The target is a chalcone isomerase domain-containing protein from a Candidatus Competibacteraceae bacterium, and the sequence used here may be just one domain of it. The site is a surface of strands and neighboring loops, where a small hydrophobic patch lies among charged side chains. The binder is a 125-residue nanobody.

Target sequence: MLDNVQLARNGEGVRKRFGMDIYEMAFYLSRATADAKQAIALPGPKQLRFVAQRRLGGGMLGTALLNGMRKNLPAGQEAFYLPYIGEIVKIFKTEPDIREGQTFRIDLLPNRGTHFYIDDKLKGKPIQASGFNEAVLGIWLGRRPVDVDLKRNLLAGAA

Starting nanobody: QVQLVESGGGLVQTGGSLRLSCAASGRTSSLRTMGWFRQAPGKEREFVSSIRLSGGSTFYANSVKGRFTISRDNAKNTVYLQMNSLKAEDTAVYYCAAHDRYPLDPDRAEAYAYWGQGTQVTVSS

This is the structural model for those sequences.
Amino acid sequence: MLDNVQLARNGEGVRKRFGMDIYEMAFYLSRATADAKQAIALPGPKQLRFVAQRRLGGGMLGTALLNGMRKNLPAGQEAFYLPYIGEIVKIFKTEPDIREGQTFRIDLLPNRGTHFYIDDKLKGKPIQASGFNEAVLGIWLGRRPVDVDLKRNLLAGAA
Amino acid sequence: QVQLVESGGGLVQTGGSLRLSCAASGRTSSLRTMGWFRQAPGKEREFVSSIRLSGGSTFYANSVKGRFTISRDNAKNTVYLQMNSLKAEDTAVYYCAAHDRYPLDPDRAEAYAYWGQGTQVTVSS
Repeated sequence: MLDNVQLARNGEGVRKRFGMDIYEMAFYLSRATADAKQAIALPGPKQLRFVAQRRLGGGMLGTALLNGMRKNLPAGQEAFYLPYIGEIVKIFKTEPDIREGQTFRIDLLPNRGTHFYIDDKLKGKPIQASGFNEAVLGIWLGRRPVDVDLKRNLLAGAA
Repeated sequence: QVQLVESGGGLVQTGGSLRLSCAASGRTSSLRTMGWFRQAPGKEREFVSSIRLSGGSTFYANSVKGRFTISRDNAKNTVYLQMNSLKAEDTAVYYCAAHDRYPLDPDRAEAYAYWGQGTQVTVSS
């Protein structure tokens, strides 16, 4: 249950880089969806859950989120979102590194914005900018996702 | 390839104690999580406990919290389940499970790639 909506796991996978497992994640929404654009556009709350497979530096995480979002924003939209992305970077710069095995999550709530949690504790203020939930999802589900195999696995629930 | 072998099951009276062991062999260097599930006759398999092999974080089903303790021996690739204050409801086949990563949901059986054959625990009044 999130925002009084029952969510289901749409898919799960592992972010890999240079042969190393970085984190495992799962994608949740209200209805199974195999198409990335349809998943992003589906009304209602969505959730991304993560478990770190190794220690993850906060500065590195912030930078990775910034780069992932910028790669997938349409031309001309970067300037609008940049201050909001800066709020994400600030959150991770002020937090301790994510430890091996530690969980974190992103709650993507319609009308209430993007919420970041580490160990189920809300970090920073929710980010309430039009289209920001969709921009965050673009990191993993956009045209230039961080990991192509991960994107496929996150969308495997409708298959 | 990882093999898991449980031991330590048996018959015990209500209120008694048992200690289960699960020894891992094969390609164990990649293991990150080990745990225990159980299945009583006519019931679905349910989560009991798990432990992260790095850092030692533990997880317990509500039905066993305070009575069961999971622990590990790093040198032997073995995890233990100390079961105290046993009840008739604890009667089940206990299965050891393991995985090469830290699962998002350690209480889901689907999160574990390797399974043992099980050991019977019977609690009589």

Residues are numbered sequentially along each chain, without an antibody numbering scheme. All structures and outcomes here come from computation, and no affinity has been measured.

In the starting model, the nanobody binds mainly through CDR3. Its Leu104 rests on target Glu24, Met25, Ala26, Arg49, Phe50 and Val51, while its Tyr102 hydrogen-bonds to target Gln53 and Glu100. Binder Arg101 and Asp105 form salt bridges with target Glu24 and Arg9, respectively, and binder Arg108 also sits near that arginine. From CDR2, Arg52 hydrogen-bonds to the backbone of target Gly101.

All mutations are in the nanobody. Each candidate is built on and compared with the reference, the best design so far, which is initially the starting sequence.

What does Tyr102Arg/Asp105Tyr do to the starting design?

Prediction: The calculation strongly disfavors it. The pair removes the ring lying against target Gln53, Glu100 and Gly101, along with the acid that pairs with target Arg9. Either loss could matter, but the candidate cannot be placed reliably, so its new contacts are unknown.

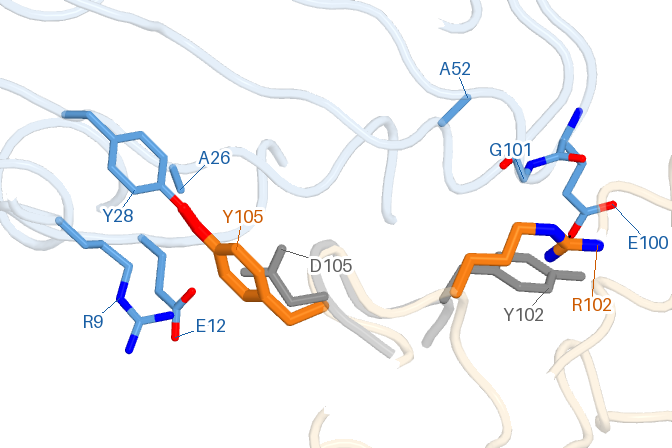
Tyr102Arg/Asp105Tyr near target Arg9, Tyr28, Glu100 and Gly101, with old side chains in gray, new ones in orange and target residues in blue. Each close-up shows one of several predicted models, with close polar atoms joined by dashes; only those that persist from model to model count as bonds in the text.

How does Tyr102Ser/Asp105Thr/Arg108Tyr fare?

Prediction: Affinity is computed to be far lower. Replacing binder Arg108 removes a positive charge near target Arg9, which might bring relief, but the ring at 102 and the acid at 105 go too. Again, no dependable binding geometry emerges.

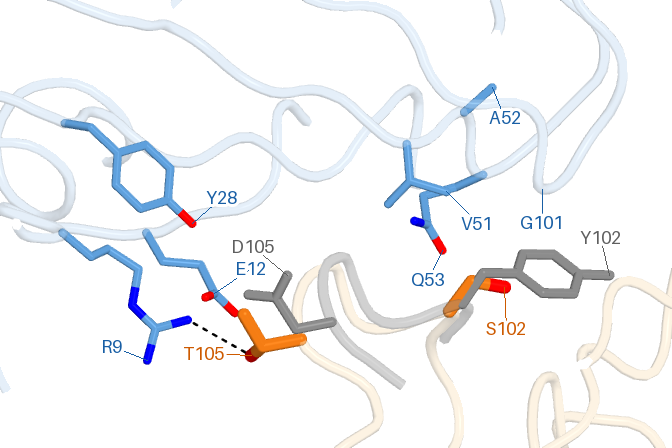
Tyr102Ser and Asp105Thr near target Arg9, Tyr28, Gln53 and Gly101.

What happens with Ser54Arg/Leu104Ile?

Prediction: This candidate is expected to be a stronger binder and becomes the reference. In CDR2, Ser54 only grazed target Glu100, whereas the longer, positive arginine forms a salt bridge with it. Binder Ile104 covers the same six target residues as leucine did. Binder Arg101 also gains contact with target Asp21, and binder Asp105 hydrogen-bonds to target Tyr28. The new charge pair is a plausible benefit, though the two mutations are not tested separately.

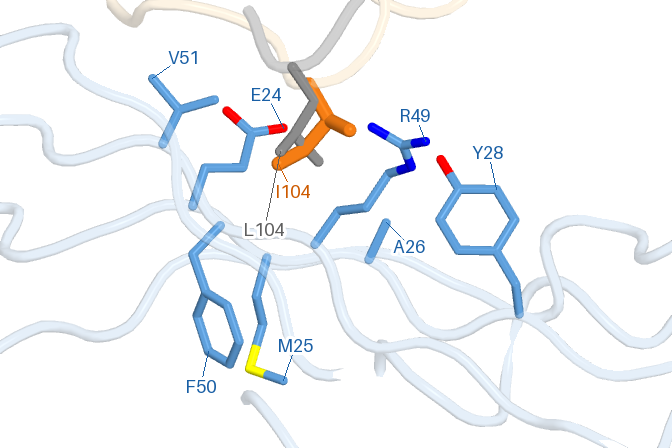
Leu104Ile against target Glu24, Met25, Ala26, Arg49, Phe50 and Val51.

And Asp105Ser/Asp107Gln/Ala111Lys, all in CDR3?

Prediction: The calculation favors it, and all three mutations are carried forward. Binder position 105 trades its hydrogen bond to target Tyr28 for one to target Glu12. Binder Lys111 bridges target Glu12 and Glu24, where alanine had no lasting contact, while position 107 stays off the target. Binder Arg101 gives up its salt bridge to target Glu24, and the backbone of binder Ile104 gains a hydrogen bond to that residue. Removing two acids and adding a base probably suits this acidic area.

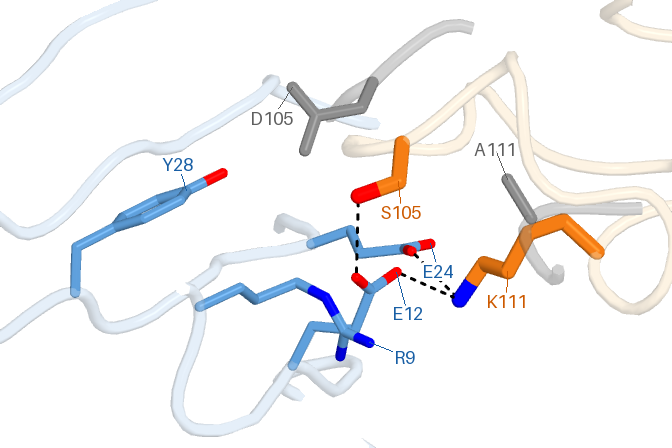
Asp105Ser and Ala111Lys with target Arg9, Glu12, Glu24 and Tyr28.

Where does Ser105Tyr/Arg108Lys lead?

Prediction: A much weaker binder is expected. Binder Tyr105 spreads over target Arg9, Glu12, Ala26 and Tyr28, hydrogen-bonding to the last, but serine's bond to target Glu12 is gone. Binder Lys108 loses the salt bridge that arginine makes to target Glu12 in the reference, yet stays near the positive target Arg9. The added packing apparently cannot replace these polar links.

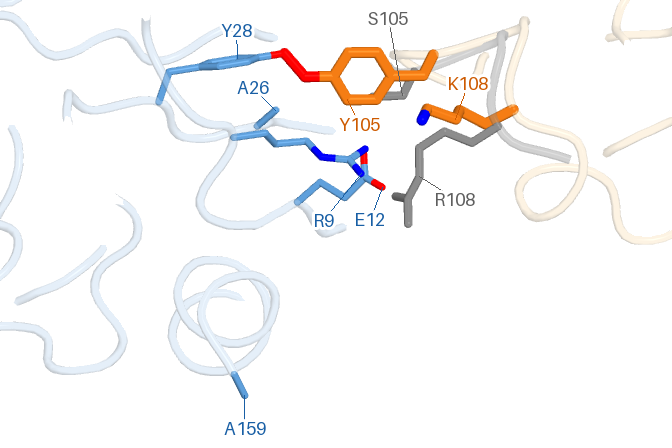
Ser105Tyr/Arg108Lys beside target Arg9, Glu12, Ala26 and Tyr28.

What is the effect of Arg101Trp/Tyr102Arg?

Prediction: It is heavily disfavored by the calculation. In the reference, binder Arg101 pairs with target Asp21, and binder Tyr102 lies against target Val51, Gln53, Glu100 and Gly101. Swapping the order of charged and aromatic side chains plausibly mismatches both spots, though the model is too uncertain to show how.

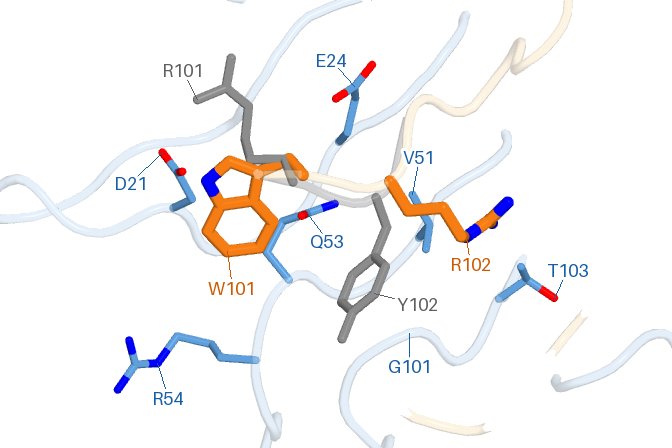
Arg101Trp/Tyr102Arg, overlaid on the reference pose, near target Asp21, Glu24, Val51 and Gln53.

How does Arg52Met/Pro103Lys/Ile104Leu compare?

Prediction: Its predicted affinity is much lower. Binder Met52 touches target Val51 but lacks arginine's hydrogen bond to target Gly101. Binder Lys103 gains a salt bridge to target Glu24 just as binder Lys111 loses its own, so one link merely replaces another. Binder Leu104 and Ser105 both lose hold of target Glu12, the serine turning to target Arg9. Removing proline may also loosen the loop.

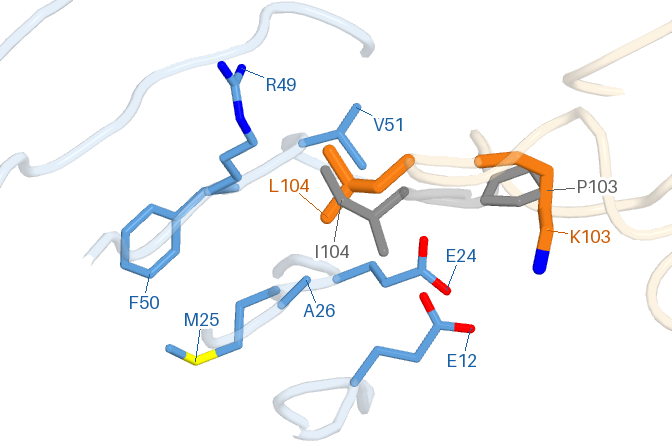
Pro103Lys and Ile104Leu with target Glu12, Glu24, Ala26 and Val51.

What about Arg52Tyr/Tyr102Leu/Ser105Gln?

Prediction: The calculation disfavors it. Binder Tyr52 leans on target Gly101 without arginine's hydrogen bond. Binder Leu102 keeps the backbone bond to target Gln53, but covers less surface and has no hydroxyl to offer target Glu100. Binder Gln105 bonds to target Arg9 instead of Glu12. Several modest losses may be adding up.

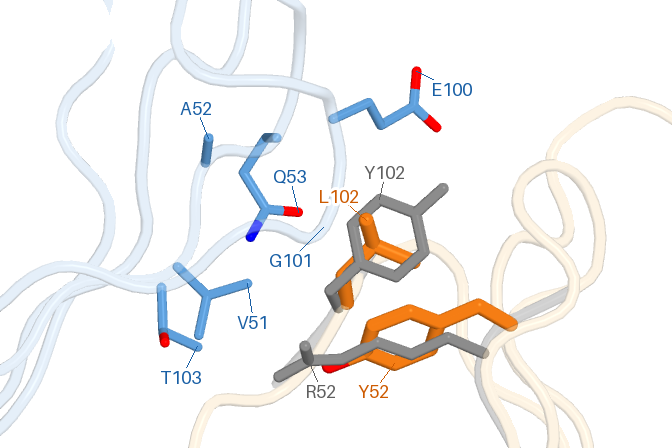
Arg52Tyr and Tyr102Leu near target Val51, Gln53, Glu100 and Gly101.

What follows from Tyr102Thr/Arg108Ile?

Prediction: Computed affinity is far lower. Binder Thr102 retains contact with target Val51 and the backbone bond to target Gln53, but no longer reaches target Glu100 or Gly101. Binder Ile108 hardly meets the target and cannot form a salt bridge with its Glu12. Any relief from repulsion by target Arg9 seems to be outweighed.

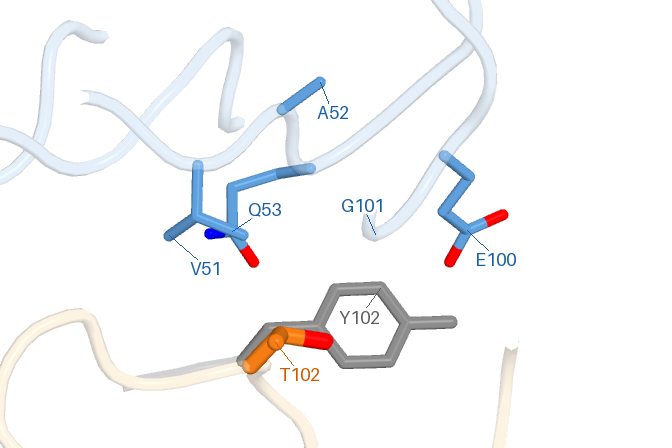
Tyr102Thr with target Val51, Gln53, Glu100 and Gly101.

How does the calculation treat Arg101Gly/Ile104Leu?

Prediction: A weaker binder is expected. Glycine at binder position 101 gives up the salt bridge to target Asp21 and the packing on target Val14, although it also removes a like charge near target Lys16. With leucine at 104, binder positions 104 and 105 again lose contact with target Glu12. Either mutation could be responsible.

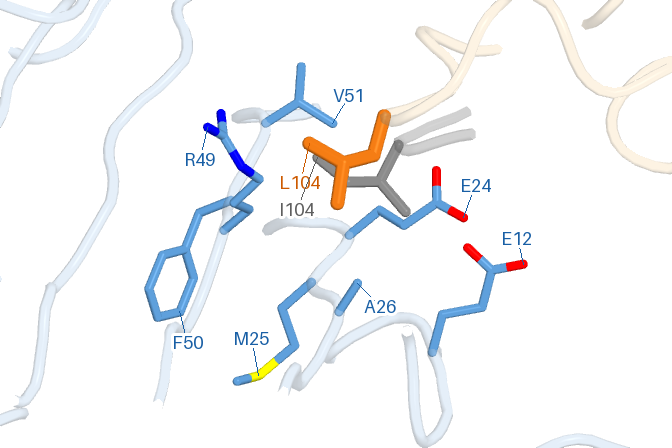
Ile104Leu among target Glu12, Glu24, Met25, Ala26 and Val51.

What does Leu53Trp/Gly55Leu do in CDR2?

Prediction: Predicted affinity is higher, and this becomes the reference. Binder Leu55 settles against target Arg99 and Gln102, where glycine made no stable contact, and binder Arg54 now packs against its partner, target Glu100. A nonpolar side chain can cover the carbon-rich stems of such polar residues, which may explain the gain. Binder position 53 stays clear of the target before and after, so any role for tryptophan is not evident from the contacts.

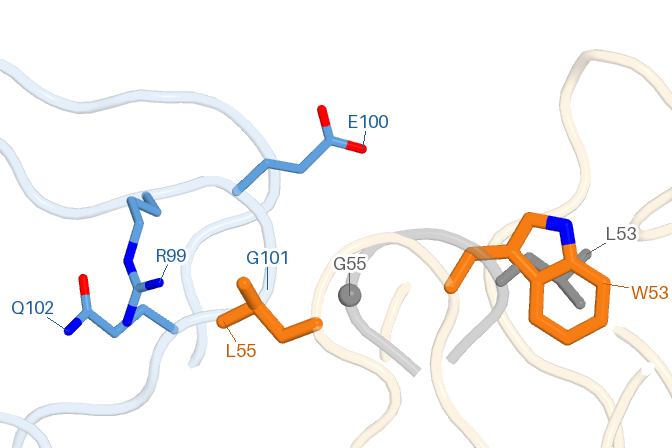
Leu53Trp/Gly55Leu beside target Arg99, Glu100, Gly101 and Gln102.

How does Arg52Val/Lys111Gln perform?

Prediction: It is disfavored by the calculation. Binder Arg52, which now rests on target Val51, gives way to a valine that is out of contact. Binder Gln111 still reaches target Glu12 and Glu24, but with neutral hydrogen bonds in place of salt bridges. Charge may matter here as well as reach, though the mutation at 52 clouds the comparison.

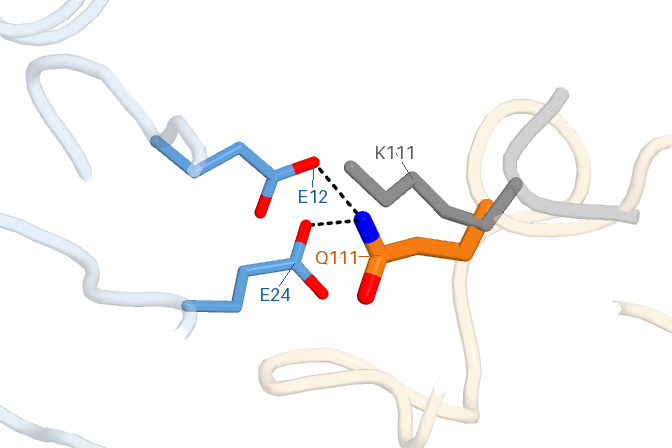
Lys111Gln with target Glu12 and Glu24.

What results from Arg101His/Ile104Val/Lys111Val?

Prediction: This is expected to be a far weaker binder. Binder His101 keeps arginine's packing but offers target Asp21 only a hydrogen bond. The smaller Val104 loses contact with target Glu12 and the backbone bond to target Glu24, and binder Val111 forms neither of lysine's salt bridges. Binder Arg32 in CDR1 also loses a salt bridge it has with target Glu100. So much lost charge pairing is a likely cause.

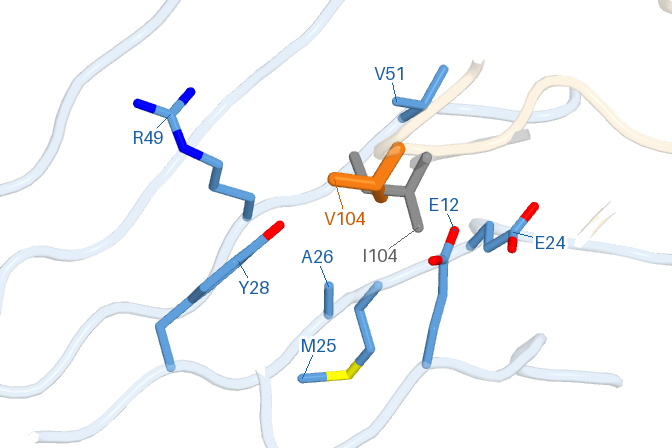
Ile104Val near target Glu12, Glu24, Met25, Ala26 and Val51.

And Arg52Leu/Ile104Leu/Arg108Lys?

Prediction: The calculation disfavors it by a wide margin. Binder Leu52 no longer touches target Val51, and binder Leu104 lacks the backbone bond to target Glu24. Binder positions 104, 105 and 108 all let go of target Glu12. As before, lysine at 108 keeps the nearby like charge without the salt bridge, suggesting that arginine's longer, broader tip matters.

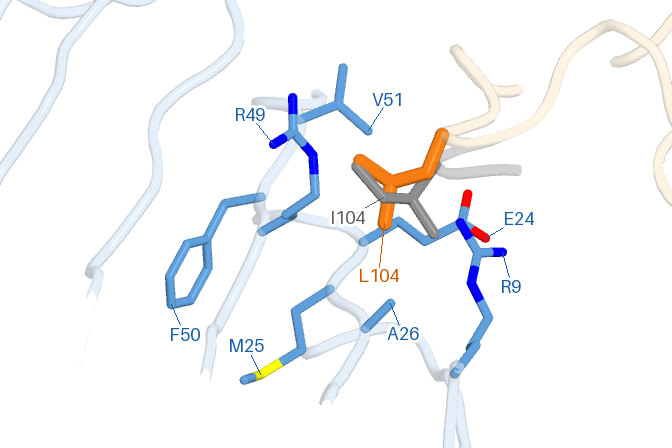
Ile104Leu with target Glu24, Met25, Ala26, Arg49 and Val51.

What happens when Arg54Ser/Ile104Leu restores two starting residues?

Prediction: Modelled affinity falls sharply. Binder Ser54 hydrogen-bonds to the backbone of target Glu100, but the salt bridge is gone. Binder Leu104 still covers the central patch, yet loses target Glu12 and the backbone bond to target Glu24. As in every Ile104Leu candidate, binder Ser105 also parts from target Glu12, which hints that isoleucine's branching helps position the loop.

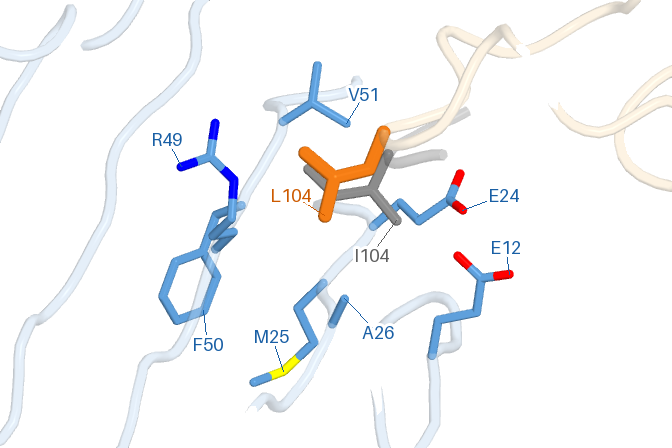
Ile104Leu against target Glu12, Glu24, Ala26, Phe50 and Val51.

What is the result of Tyr102Trp/Lys111Ala?

Prediction: A much weaker binder is expected. Binder Trp102 reproduces tyrosine's contacts, including the hydrogen bonds to target Gln53 and Glu100. Binder Ala111 abandons both target Glu12 and Glu24, and CDR2 loses some packing. The missing salt bridges are the clearest suspect, but a cost from the larger ring cannot be excluded.

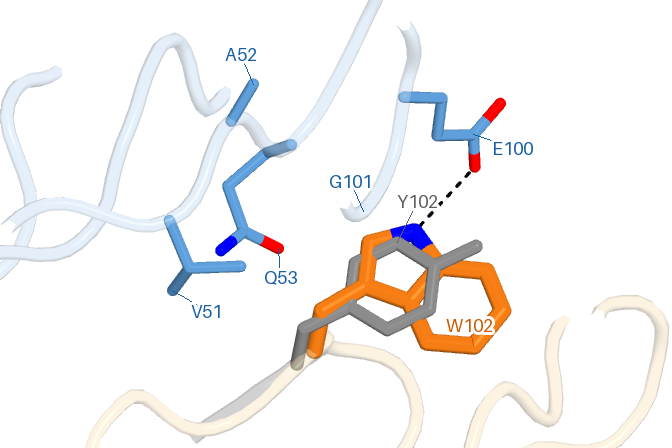
Tyr102Trp with target Val51, Gln53, Glu100 and Gly101.

How does Arg52Trp/Ile104Val/Ser105Lys turn out?

Prediction: It is strongly disfavored by the calculation. The mutations add bulk near target Val51, shrink the side chain on the central patch, and replace the serine bonded to target Glu12 with a long cation near target Arg9. No trustworthy complex is obtained, so these remain possible causes only.

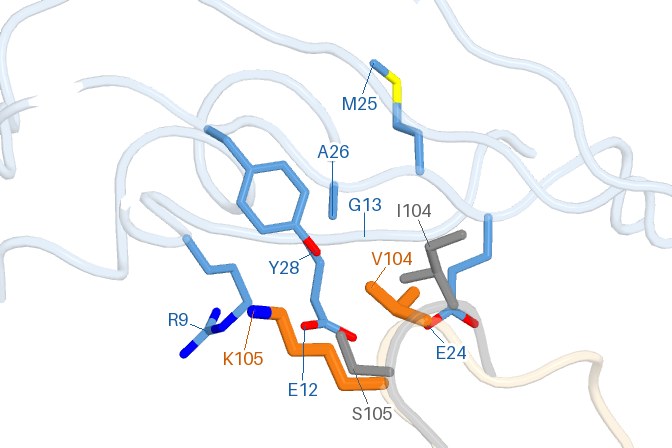
Ile104Val and Ser105Lys, overlaid on the reference pose, near target Arg9, Glu12, Glu24 and Ala26.

What does Arg54His/Tyr102Phe/Ser105Leu bring?

Prediction: Its predicted affinity is far lower. Binder His54 meets target Glu100 with a hydrogen bond instead of a salt bridge. Binder Phe102 preserves the ring's packing but lacks the hydroxyl that bonds to the same glutamate. Binder Leu105 presses on target Arg9 and Glu12 without serine's hydrogen bond. The polar partners of these target acids appear hard to replace with packing alone.

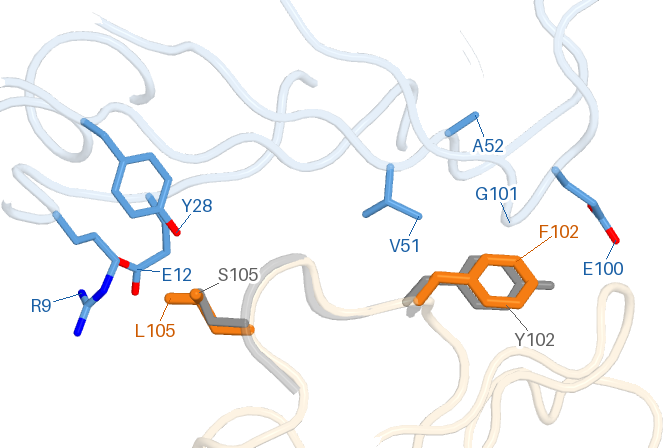
Tyr102Phe and Ser105Leu near target Arg9, Glu12, Val51 and Glu100.

The best design overall carries Leu53Trp/Ser54Arg/Gly55Leu/Leu104Ile/Asp105Ser/Asp107Gln/Ala111Lys. Its interface is modelled with confidence, and its predicted affinity is far higher than that of the starting nanobody.

Final nanobody: QVQLVESGGGLVQTGGSLRLSCAASGRTSSLRTMGWFRQAPGKEREFVSSIRWRLGSTFYANSVKGRFTISRDNAKNTVYLQMNSLKAEDTAVYYCAAHDRYPISPQRAEKYAYWGQGTQVTVSS

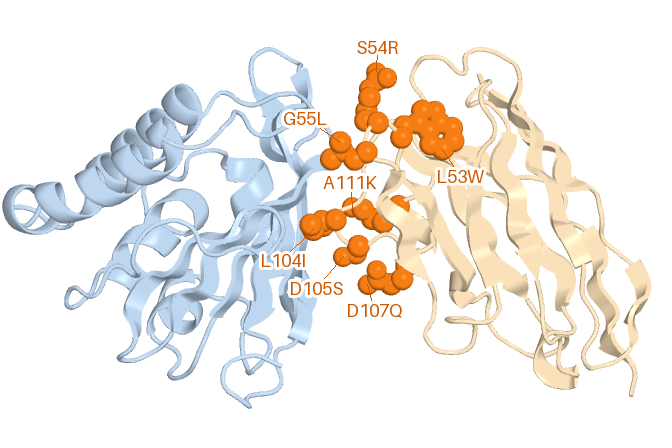
The whole final complex, with the target in pale blue, the binder in pale orange and side chains that differ from the start as orange spheres.

What does this target want from a binder? Mutations always came in groups, so preferences at single positions are inferences. The predictions favor a hydrophobic center ringed by partners for the target's acids. In CDR3, that means isoleucine at 104 on the patch around target Ala26 and Val51, and tyrosine at 102 for both packing and a hydrogen bond to target Glu100. Around them, the binder does best with Arg101 for target Asp21, Lys111 for target Glu12 and Glu24, and Arg108 and a small, polar Ser105 for target Glu12. In CDR2, the favored set is Arg52 near target Val51, Arg54 pairing with target Glu100 alongside CDR1's Arg32, and Leu55 on target Arg99 and Gln102.

The predictions argue against neutralizing the basic residues, exchanging Arg108 for lysine, shrinking the ring at 102, enlarging Ser105, or replacing Ile104 with leucine or valine. Added packing is generally disfavored when it comes at the price of a salt bridge or hydrogen bond to the target's acidic side chains.